# A nanobody against a Campylobacter colicin D immunity domain

The nanobody covered a largely helical face of its target, where aromatic and aliphatic side chains lay among charged ones, most of them acidic. The target was a colicin D immunity protein domain-containing protein from Campylobacter, possibly just one domain of it. Every structure and binding effect described here was predicted by computation, and none was measured.

Target sequence: MIEEYIKIIEDFLQNRIDVFEFEKIYWDKFMNDKNFPDEYYEPLNRLLTDIDEFEPDEELRGDDTVGDSLSEEDLRECAKRALKQIALLK

Starting nanobody (VHH) sequence: QVQLQESGGGLVQAGGSLRLSCAASGSTDSIEFVGWYRQAPGKEREFVAGIYSGGNTGYADSVKGRFTISRDNDTVYLQMNSLKPEDTAVYYCAAFLKLDDPTRPYRIYWGQGTQVTVSS

Structure prediction before any mutation:
């Protein structure tokens, strides 16, 4: 249900889980959710692709072989945007 | 470890149809999800449709009822019907893999894109 995704995102934003825990929990939830909330597909999938662009090593963030690279601060802004988009659809 | 090749784009009149293909090669057994995305000039990339390895599908609201995603072996298709000028974009497929690497357990591989142009 959408509330489960909201909880994962809020746990990250409130520092109850770190960025690496967030990646794992979010990816696993998205890929294994038998009751996926279809009306929220767009914001939830967008956040997943944002998570894949996260690169913790500052030196690698300048490497064009993987496209745009996000810092943890960038990813936190993506997560806030996802919550805002989810709220608009409820 | 996965290479994706999109094909099937082109120019079509509004109301027409196209079928896009995304052929995957390499470590395709690790793919959990394949998605189609699109990006119009000056806009952000947006989700269009996706298919899980188990066969479940998902669609953006703007394409529901007009587009159908399907898979045959290592090729994922996007059937696009009732095309509108606002569907004009470069379409990309992306494969979502879970890796056996505790420091980088997930990876998305992107295709090079195929242009779809819908004239009015």
């Amino acid at each position: 249900m959408i509330e489960e995704y909201i909880k994962i995102i809020e746990d990250f934003l409130q520092n109850r889980i770190d960025v690496f825990e967030f990646e794992k929990i979010y990816w696993d939830k998205f890929m294994n959710d038998k009751n996926f909330p279809d009306e929220y597909y767009e914001p939830l999938n967008r956040l997943l692709t944002d998570i894949d662009e996260f690169e913790p090593d500052e030196e690698l963030r300048g490497d064009d072989t993987v496209g745009d690279s996000l810092s943890e601060e960038d990813l936190r802004e993506c997560a806030k945007r996802a919550l805002k988009q989810i709220a608009l659809l409820k | 470890q996965v290479q994706l090749q999109e094909s099937g784009g082109g120019l079509v009149q509004a109301g027409g149809s196209l079928r896009l293909s995304c052929a995957a090669s390499g470590s395709t057994d690790s793919i959990e999800f394949v998605g189609w995305y699109r990006q119009a000039p000056g806009k952000e990339r947006e989700f269009v449709a996706g298919i899980y390895s188990g066969g479940n599908t998902g669609y953006a609201d703007s394409v529901k009822g007009r587009f159908t995603i399907s898979r045959d072996n290592d090729t994922v298709y996007l059937q696009m019907n009732s095309l509108k000028p606002e569907d004009t974009a470069v379409y990309y497929c992306a494969a979502f893999l879970k890796l056996d690497d505790p420091t980088r357990p997930y990876r998305i591989y992107w295709g090079q894109g195929t242009q779809v142009t819908v004239s009015s």

Numbering runs sequentially along each chain and follows no antibody scheme. At the start, the binder's CDR3 lay across the target's Trp27 and reached Asp52, CDR1 and CDR2 met the target's Phe30 and Met31, and the framework covered its Asn45. In each round, a script made replacements in the working design, the best one so far.

## Round 1: L97M and R107Y

The binder's Leu97 and Arg107, both in CDR3, only grazed the target's Trp27, and Arg107 also brushed its Asp52. Here L97M with R107Y sharply lowered predicted binding, and both were dropped.

The variant could not be placed reliably on the target. Losing a positive charge near an acidic surface may have mattered, but such faint contacts explained little.

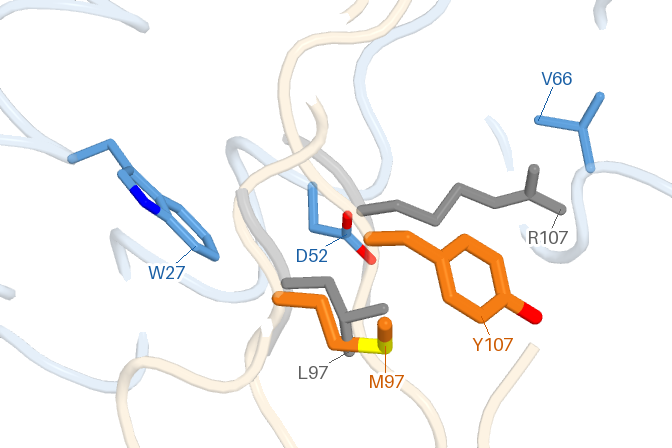
R107Y and L97M near the target's Trp27, Asp52 and Val66, with old side chains gray, new ones orange and target residues blue. In every panel, a dashed line is a polar contact in that particular model; some don't hold up in repeat predictions, and the text doesn't count them.

## Round 2: Y106H and R107F

Tyr106 in CDR3 rested against the target's Lys24 and Trp27, while its neighbor Arg107 sat at the margin. Y106H and R107F were tried together; modelled binding fell steeply, and the starting design stayed.

No dependable binding mode emerged. Histidine offers a smaller, more polar ring to Trp27, but the arginine was lost too, so the blame could not be assigned.

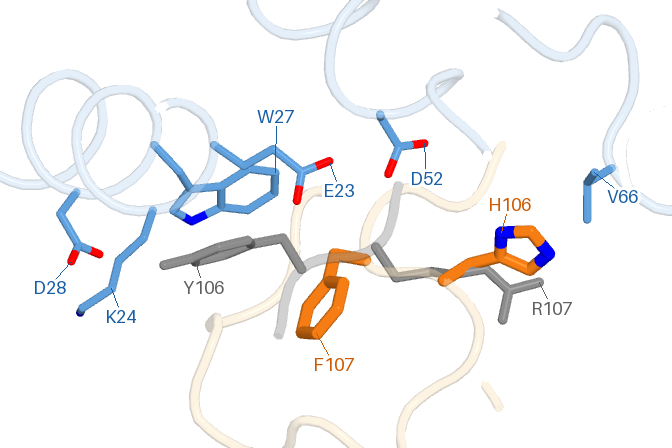
Y106H and R107F laid onto the earlier design's pose, near the target's Lys24, Trp27 and Asp52.

## Round 3: F96V and L97M

Phe96 in CDR3 lay against the target's Trp27, Met31, Leu48 and Thr49; the adjacent Leu97 hardly reached Trp27. The F96V, L97M variant was expected to bind more weakly than the working design and was set aside.

Val96 kept Trp27 and Met31 but lost Leu48 and Thr49, and Met97 made no lasting contact. The binder's Tyr106 picked up Met31, but its Glu32 lost that residue and a hydrogen bond to Trp27, and its Lys98 lost a salt bridge to the target's Asp28. Valine was probably too short to span this patch, though its effect was not isolated.

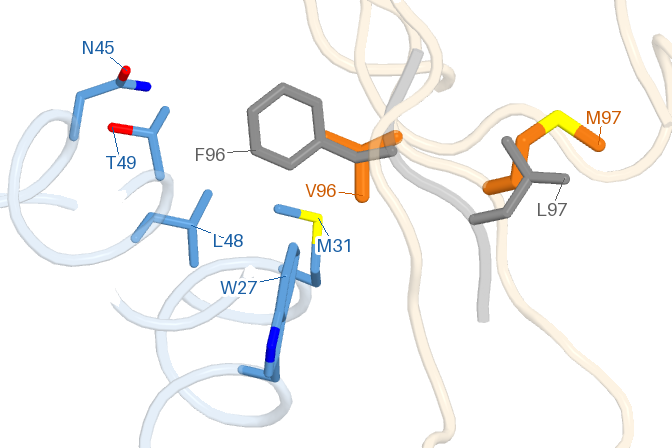
F96V and L97M beside the target's Trp27, Met31, Leu48 and Thr49.

## Round 4: P105T and Y106F

In CDR3, Pro105 had no stable contact, and Tyr106 leaned on the target's Lys24 and Trp27. Here P105T with Y106F raised predicted binding greatly, and the variant became the working design.

Thr105 nestled against the target's Glu23, Lys24 and Trp27, with a backbone hydrogen bond to Glu23. Phe106 now touched the target's Glu23, Trp27, Leu48, Ile51 and Asp52. The binder's Glu32 and Lys98 settled against Trp27, although Glu32 lost its hydrogen bond there and its contact with Met31, and the binder's Arg45 lost a salt bridge to the target's Glu53.

Replacing proline frees a backbone NH, and removing the tyrosine hydroxyl suits a ring to nonpolar surroundings. Either or both could have reseated the loop.

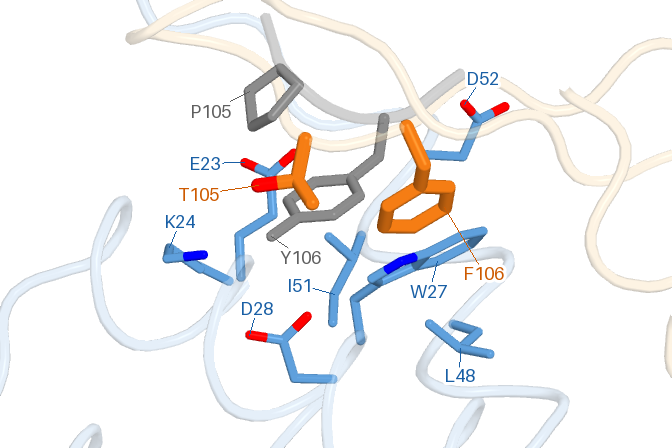
Y106F and P105T among the target's Glu23, Lys24, Trp27, Leu48, Ile51 and Asp52.

## Round 5: T57I and T103M

Thr57 in CDR2 had no persistent contact, and Thr103 in CDR3 skimmed the target's Phe20 and Glu23. With T57I and T103M, computed binding held about steady, and neither was kept.

Ile57 stayed clear of the target, while Met103 lay against Phe20. That contact was perhaps too peripheral to add much.

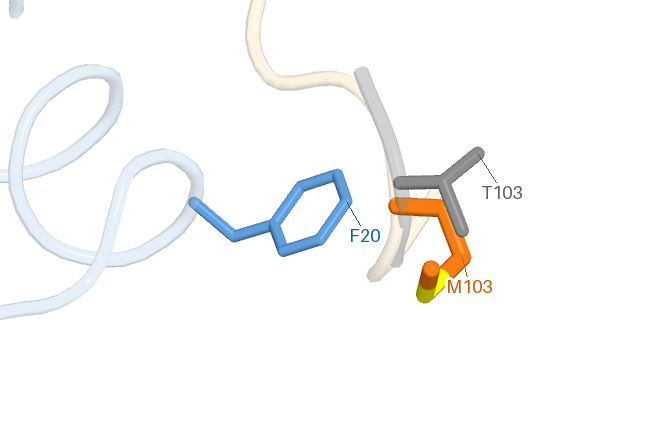
T103M beside the target's Phe20.

## Round 6: F33W

Phe33 in CDR1 sat against the target's Phe30 and Met31. The F33W variant was predicted to bind more strongly than the working design and took its place.

Trp33 held both contacts and extended to the target's Asn45. The larger indole probably covered this partly nonpolar surface more completely.

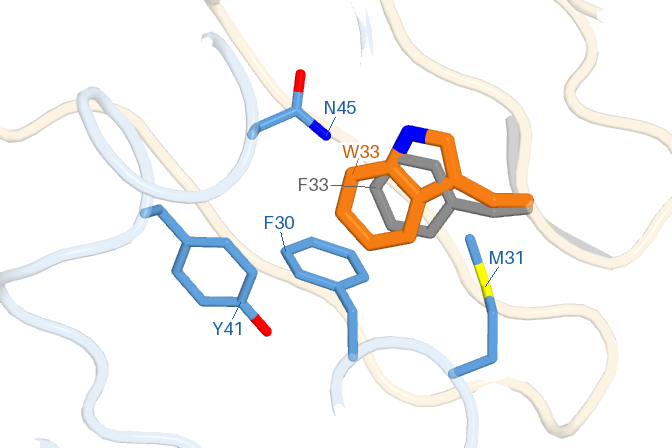
F33W with the target's Phe30, Met31, Tyr41 and Asn45.

## Round 7: W33R and F106A

The binder's Trp33 covered the target's Phe30, Met31 and Asn45, and its Phe106 met Trp27, Leu48, Ile51 and Asp52. Here W33R with F106A cut predicted binding severely, and both were discarded.

The complex had no trustworthy arrangement. Arginine would bring charge to a greasy surface and alanine would leave a gap, and either might have been enough.

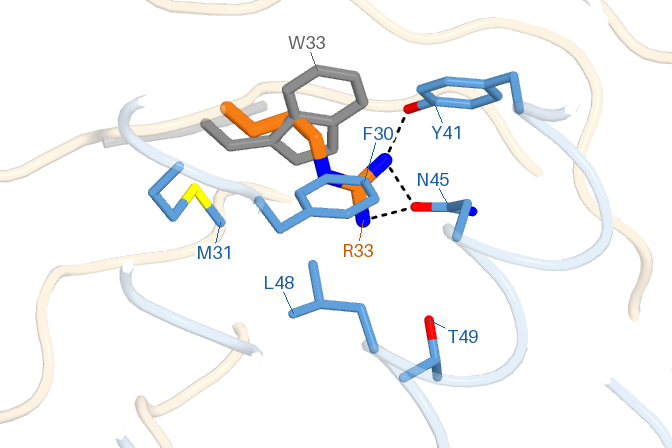
W33R near the target's Phe30, Met31, Tyr41 and Asn45.

## Round 8: G58E and F96M

Gly58 in CDR2 lightly touched the target's Tyr41, and Phe96 in CDR3 contacted its Trp27, Met31 and Leu48. G58E and F96M were tried; modelled binding dropped heavily, leaving the working design unchanged.

The variant's position was uncertain. Flexible methionine may have been a poor substitute for a flat ring, or glutamate may have crowded the space left by glycine.

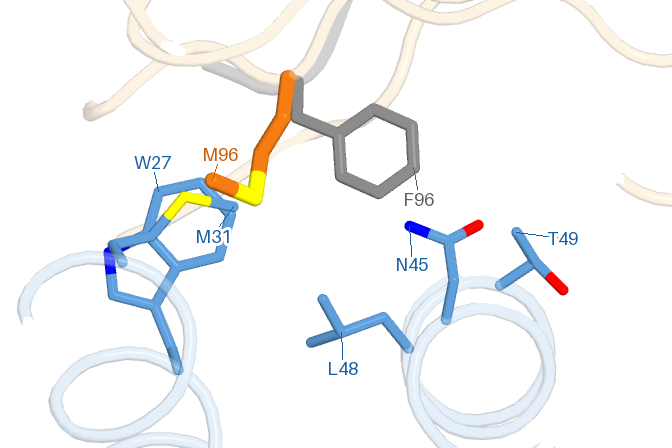
F96M laid onto the earlier design's pose, near the target's Trp27, Met31 and Leu48.

## Round 9: F106Y

The binder's Phe106 sat among the target's Trp27, Leu48, Ile51 and Asp52. The F106Y variant, which restored the original tyrosine, was expected to bind far more weakly and was not retained.

Tyr106 moved to the target's Trp27, Asp28 and Met31, hydrogen bonding to Asp28. The binder's Ile108 gained contact with Trp27, but its Glu32 and Lys98 lost theirs, and its Thr105 lost the backbone bond to the target's Glu23. The hydroxyl apparently did not suit the site by Leu48 and Ile51, which the starting tyrosine had not occupied either. This isolated the value of Phe106, at least alongside Thr105.

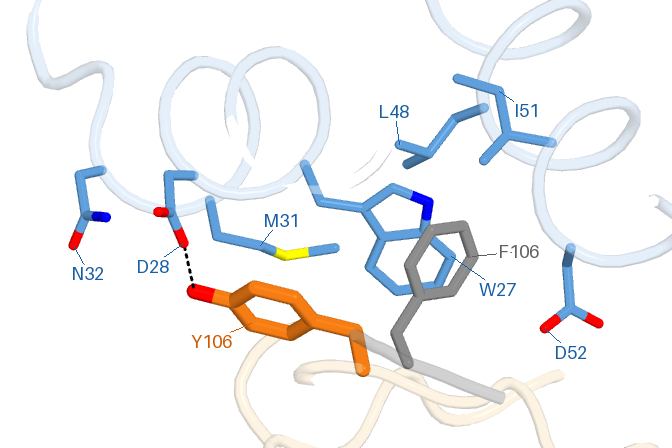
F106Y among the target's Trp27, Asp28, Met31, Leu48, Ile51 and Asp52.

## Round 10: Y52D and L97G

Tyr52 in CDR2 lay against the target's Phe30 and Met31 and hydrogen bonded to the Phe30 backbone; Leu97 in CDR3 just brushed its Trp27. Here Y52D with L97G lowered predicted binding markedly, and neither was carried forward.

No convincing complex was obtained. Aspartate would put a short, charged group against nonpolar residues, and glycine may have loosened CDR3.

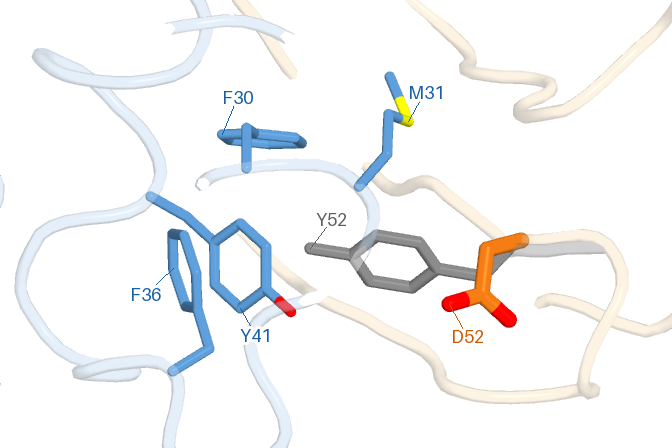
Y52D laid onto the earlier design's pose, near the target's Phe30, Met31, Phe36 and Tyr41.

## Round 11: W33S and T103F

The binder's Trp33 spanned the target's Phe30, Met31 and Asn45, while its Thr103 only grazed Phe20. With W33S and T103F, computed binding fell a long way, and the working design stood.

Ser33 retained only Met31, and Phe103 lay against Phe20. The binder's Tyr52 and Phe96 gained the target's Tyr41 and Thr49, respectively, but Tyr52 lost its hydrogen bond, and the binder's Asp61 came close to the target's like-charged Glu42. Losing the indole seemed the likelier cause, though the replacements were not separated.

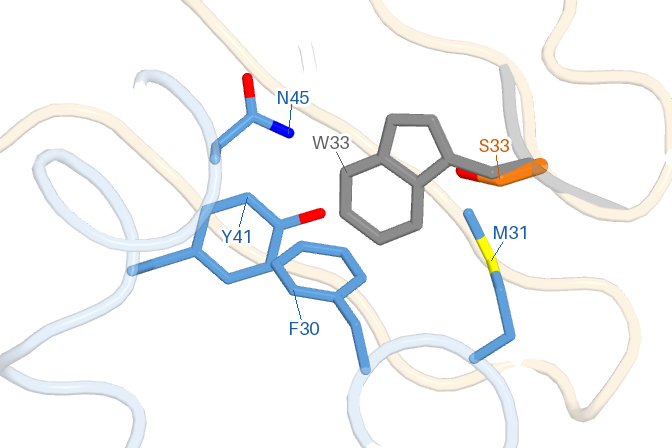
W33S near the target's Phe30, Met31, Tyr41 and Asn45.

## Round 12: Y52L

The binder's Tyr52 contacted the target's Phe30 and Met31 and hydrogen bonded to the Phe30 backbone. The Y52L variant was predicted to bind less well and was passed over.

Leu52 touched only Met31. Hydrophobicity alone seemed insufficient, since leucine lacks both the ring's reach and the hydroxyl.

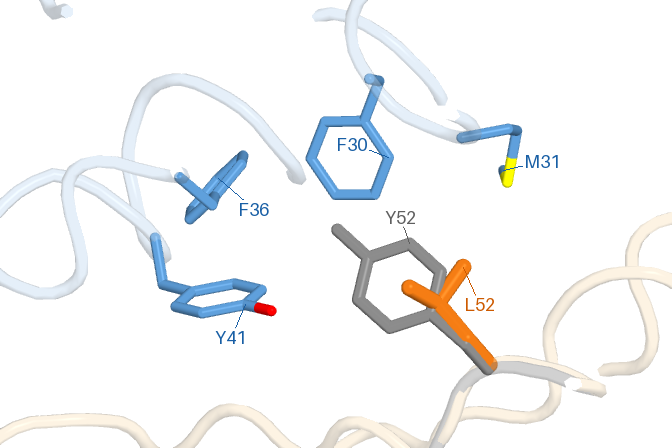
Y52L near the target's Phe30, Met31, Phe36 and Tyr41.

## Round 13: E32V and R107Y

Glu32 in CDR1 rested on the target's Trp27, and Arg107 in CDR3 lay at the fringe of its Asp52 and Asp68. Here E32V with R107Y greatly reduced predicted binding, and both were dropped.

The binding mode was unresolved. Every variant with an aromatic residue in place of Arg107 had fared badly, hinting that its charge helped, but each also carried another replacement.

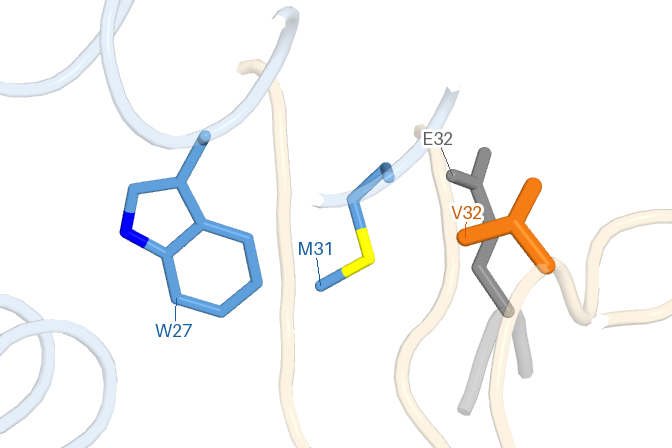
E32V beside the target's Trp27 and Met31.

## Round 14: W33F and T105V

The binder's Trp33 touched the target's Phe30, Met31 and Asn45, while its Thr105 met Glu23, Lys24 and Trp27 and bonded to Glu23 through the backbone. W33F and T105V were tried; modelled binding declined, and neither was adopted.

Phe33 kept Phe30 and Met31 but exchanged Asn45 for the target's Tyr41. Val105 preserved all of threonine's contacts, including the hydrogen bond. Undoing round 6 could plausibly account for the loss.

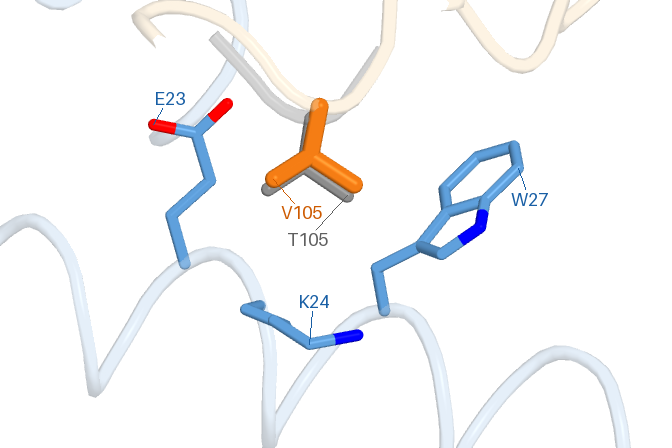
T105V against the target's Glu23, Lys24 and Trp27.

## Round 15: Y59V

Tyr59 in CDR2 made only glancing contact with the target's Tyr41. The Y59V variant was expected to bind about as well as the working design, which was retained.

Val59 brushed Tyr41 just as lightly, suggesting that the ring had contributed little.

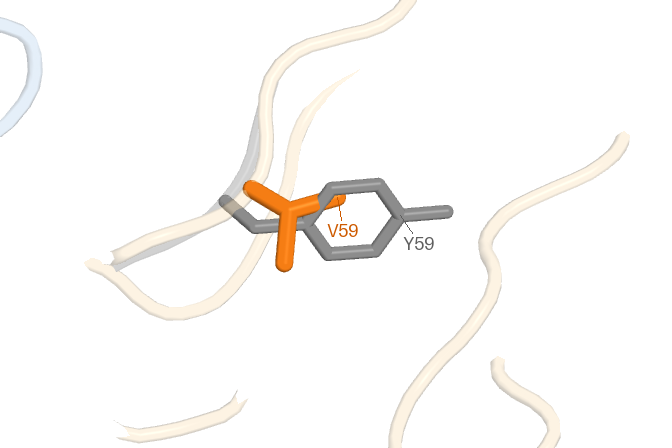
Y59V, with no target residue close enough to be drawn.

## Round 16: E32W

The binder's Glu32 lay against the target's Trp27. Here E32W lowered predicted binding drastically and was not kept.

The nanobody could no longer be positioned with confidence. An indole may have been too bulky here, or the polar carboxylate may have mattered; the latter would also fit round 13.

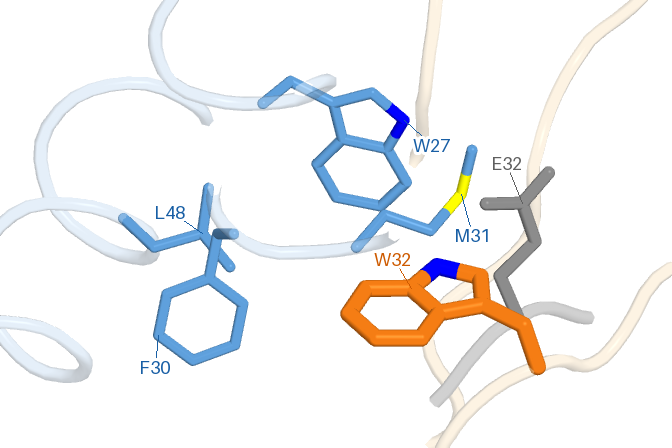
E32W near the target's Trp27, Phe30, Met31 and Leu48.

## What this target wants from a binder

The best design came from round 6 and carried F33W, P105T and Y106F. It was predicted to bind far better than the start, with a confidently modelled interface.

Final sequence: QVQLQESGGGLVQAGGSLRLSCAASGSTDSIEWVGWYRQAPGKEREFVAGIYSGGNTGYADSVKGRFTISRDNDTVYLQMNSLKPEDTAVYYCAAFLKLDDPTRTFRIYWGQGTQVTVSS

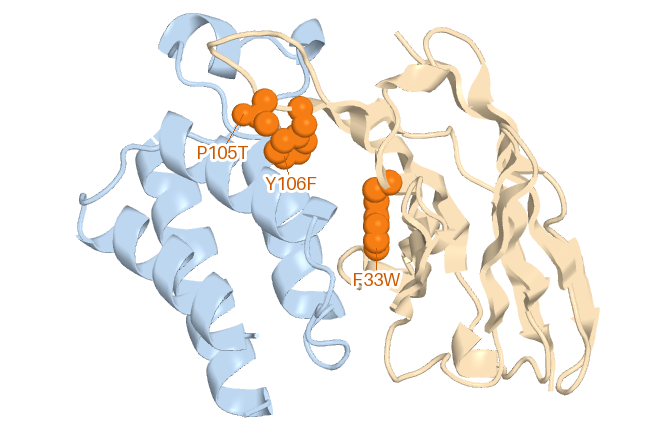
The final complex, with the target pale blue, the binder pale orange and side chains that differ from the start as orange spheres.

The predictions favored aromatic cover for the target's nonpolar patches. On the binder, that meant tryptophan at 33 over the target's Phe30, Met31 and Asn45, tyrosine at 52 bonded to its Phe30 backbone, phenylalanine at 96 against its Trp27, Met31 and Leu48, and phenylalanine at 106 reaching its Leu48 and Ile51. At binder position 105, both threonine and valine made the backbone bond to the target's Glu23 that proline had not.

Other contacts were modelled but never varied. The binder's Arg104 formed salt bridges with the target's Asp52 and Asp68, its Ile108 backbone bonded to Asp52, and its framework Tyr37 and Glu44 paired with the target's Asn45 and Arg46, respectively.

The predictions most clearly disfavored tyrosine at binder position 106, tryptophan at 32 and leucine at 52. Paired replacements also argued, less firmly, against giving up the rings at 33 and 96 or putting an aromatic residue in place of Arg107. Changes at the binder's edge, at 59 or at 57 and 103 together, left predicted binding about where it was.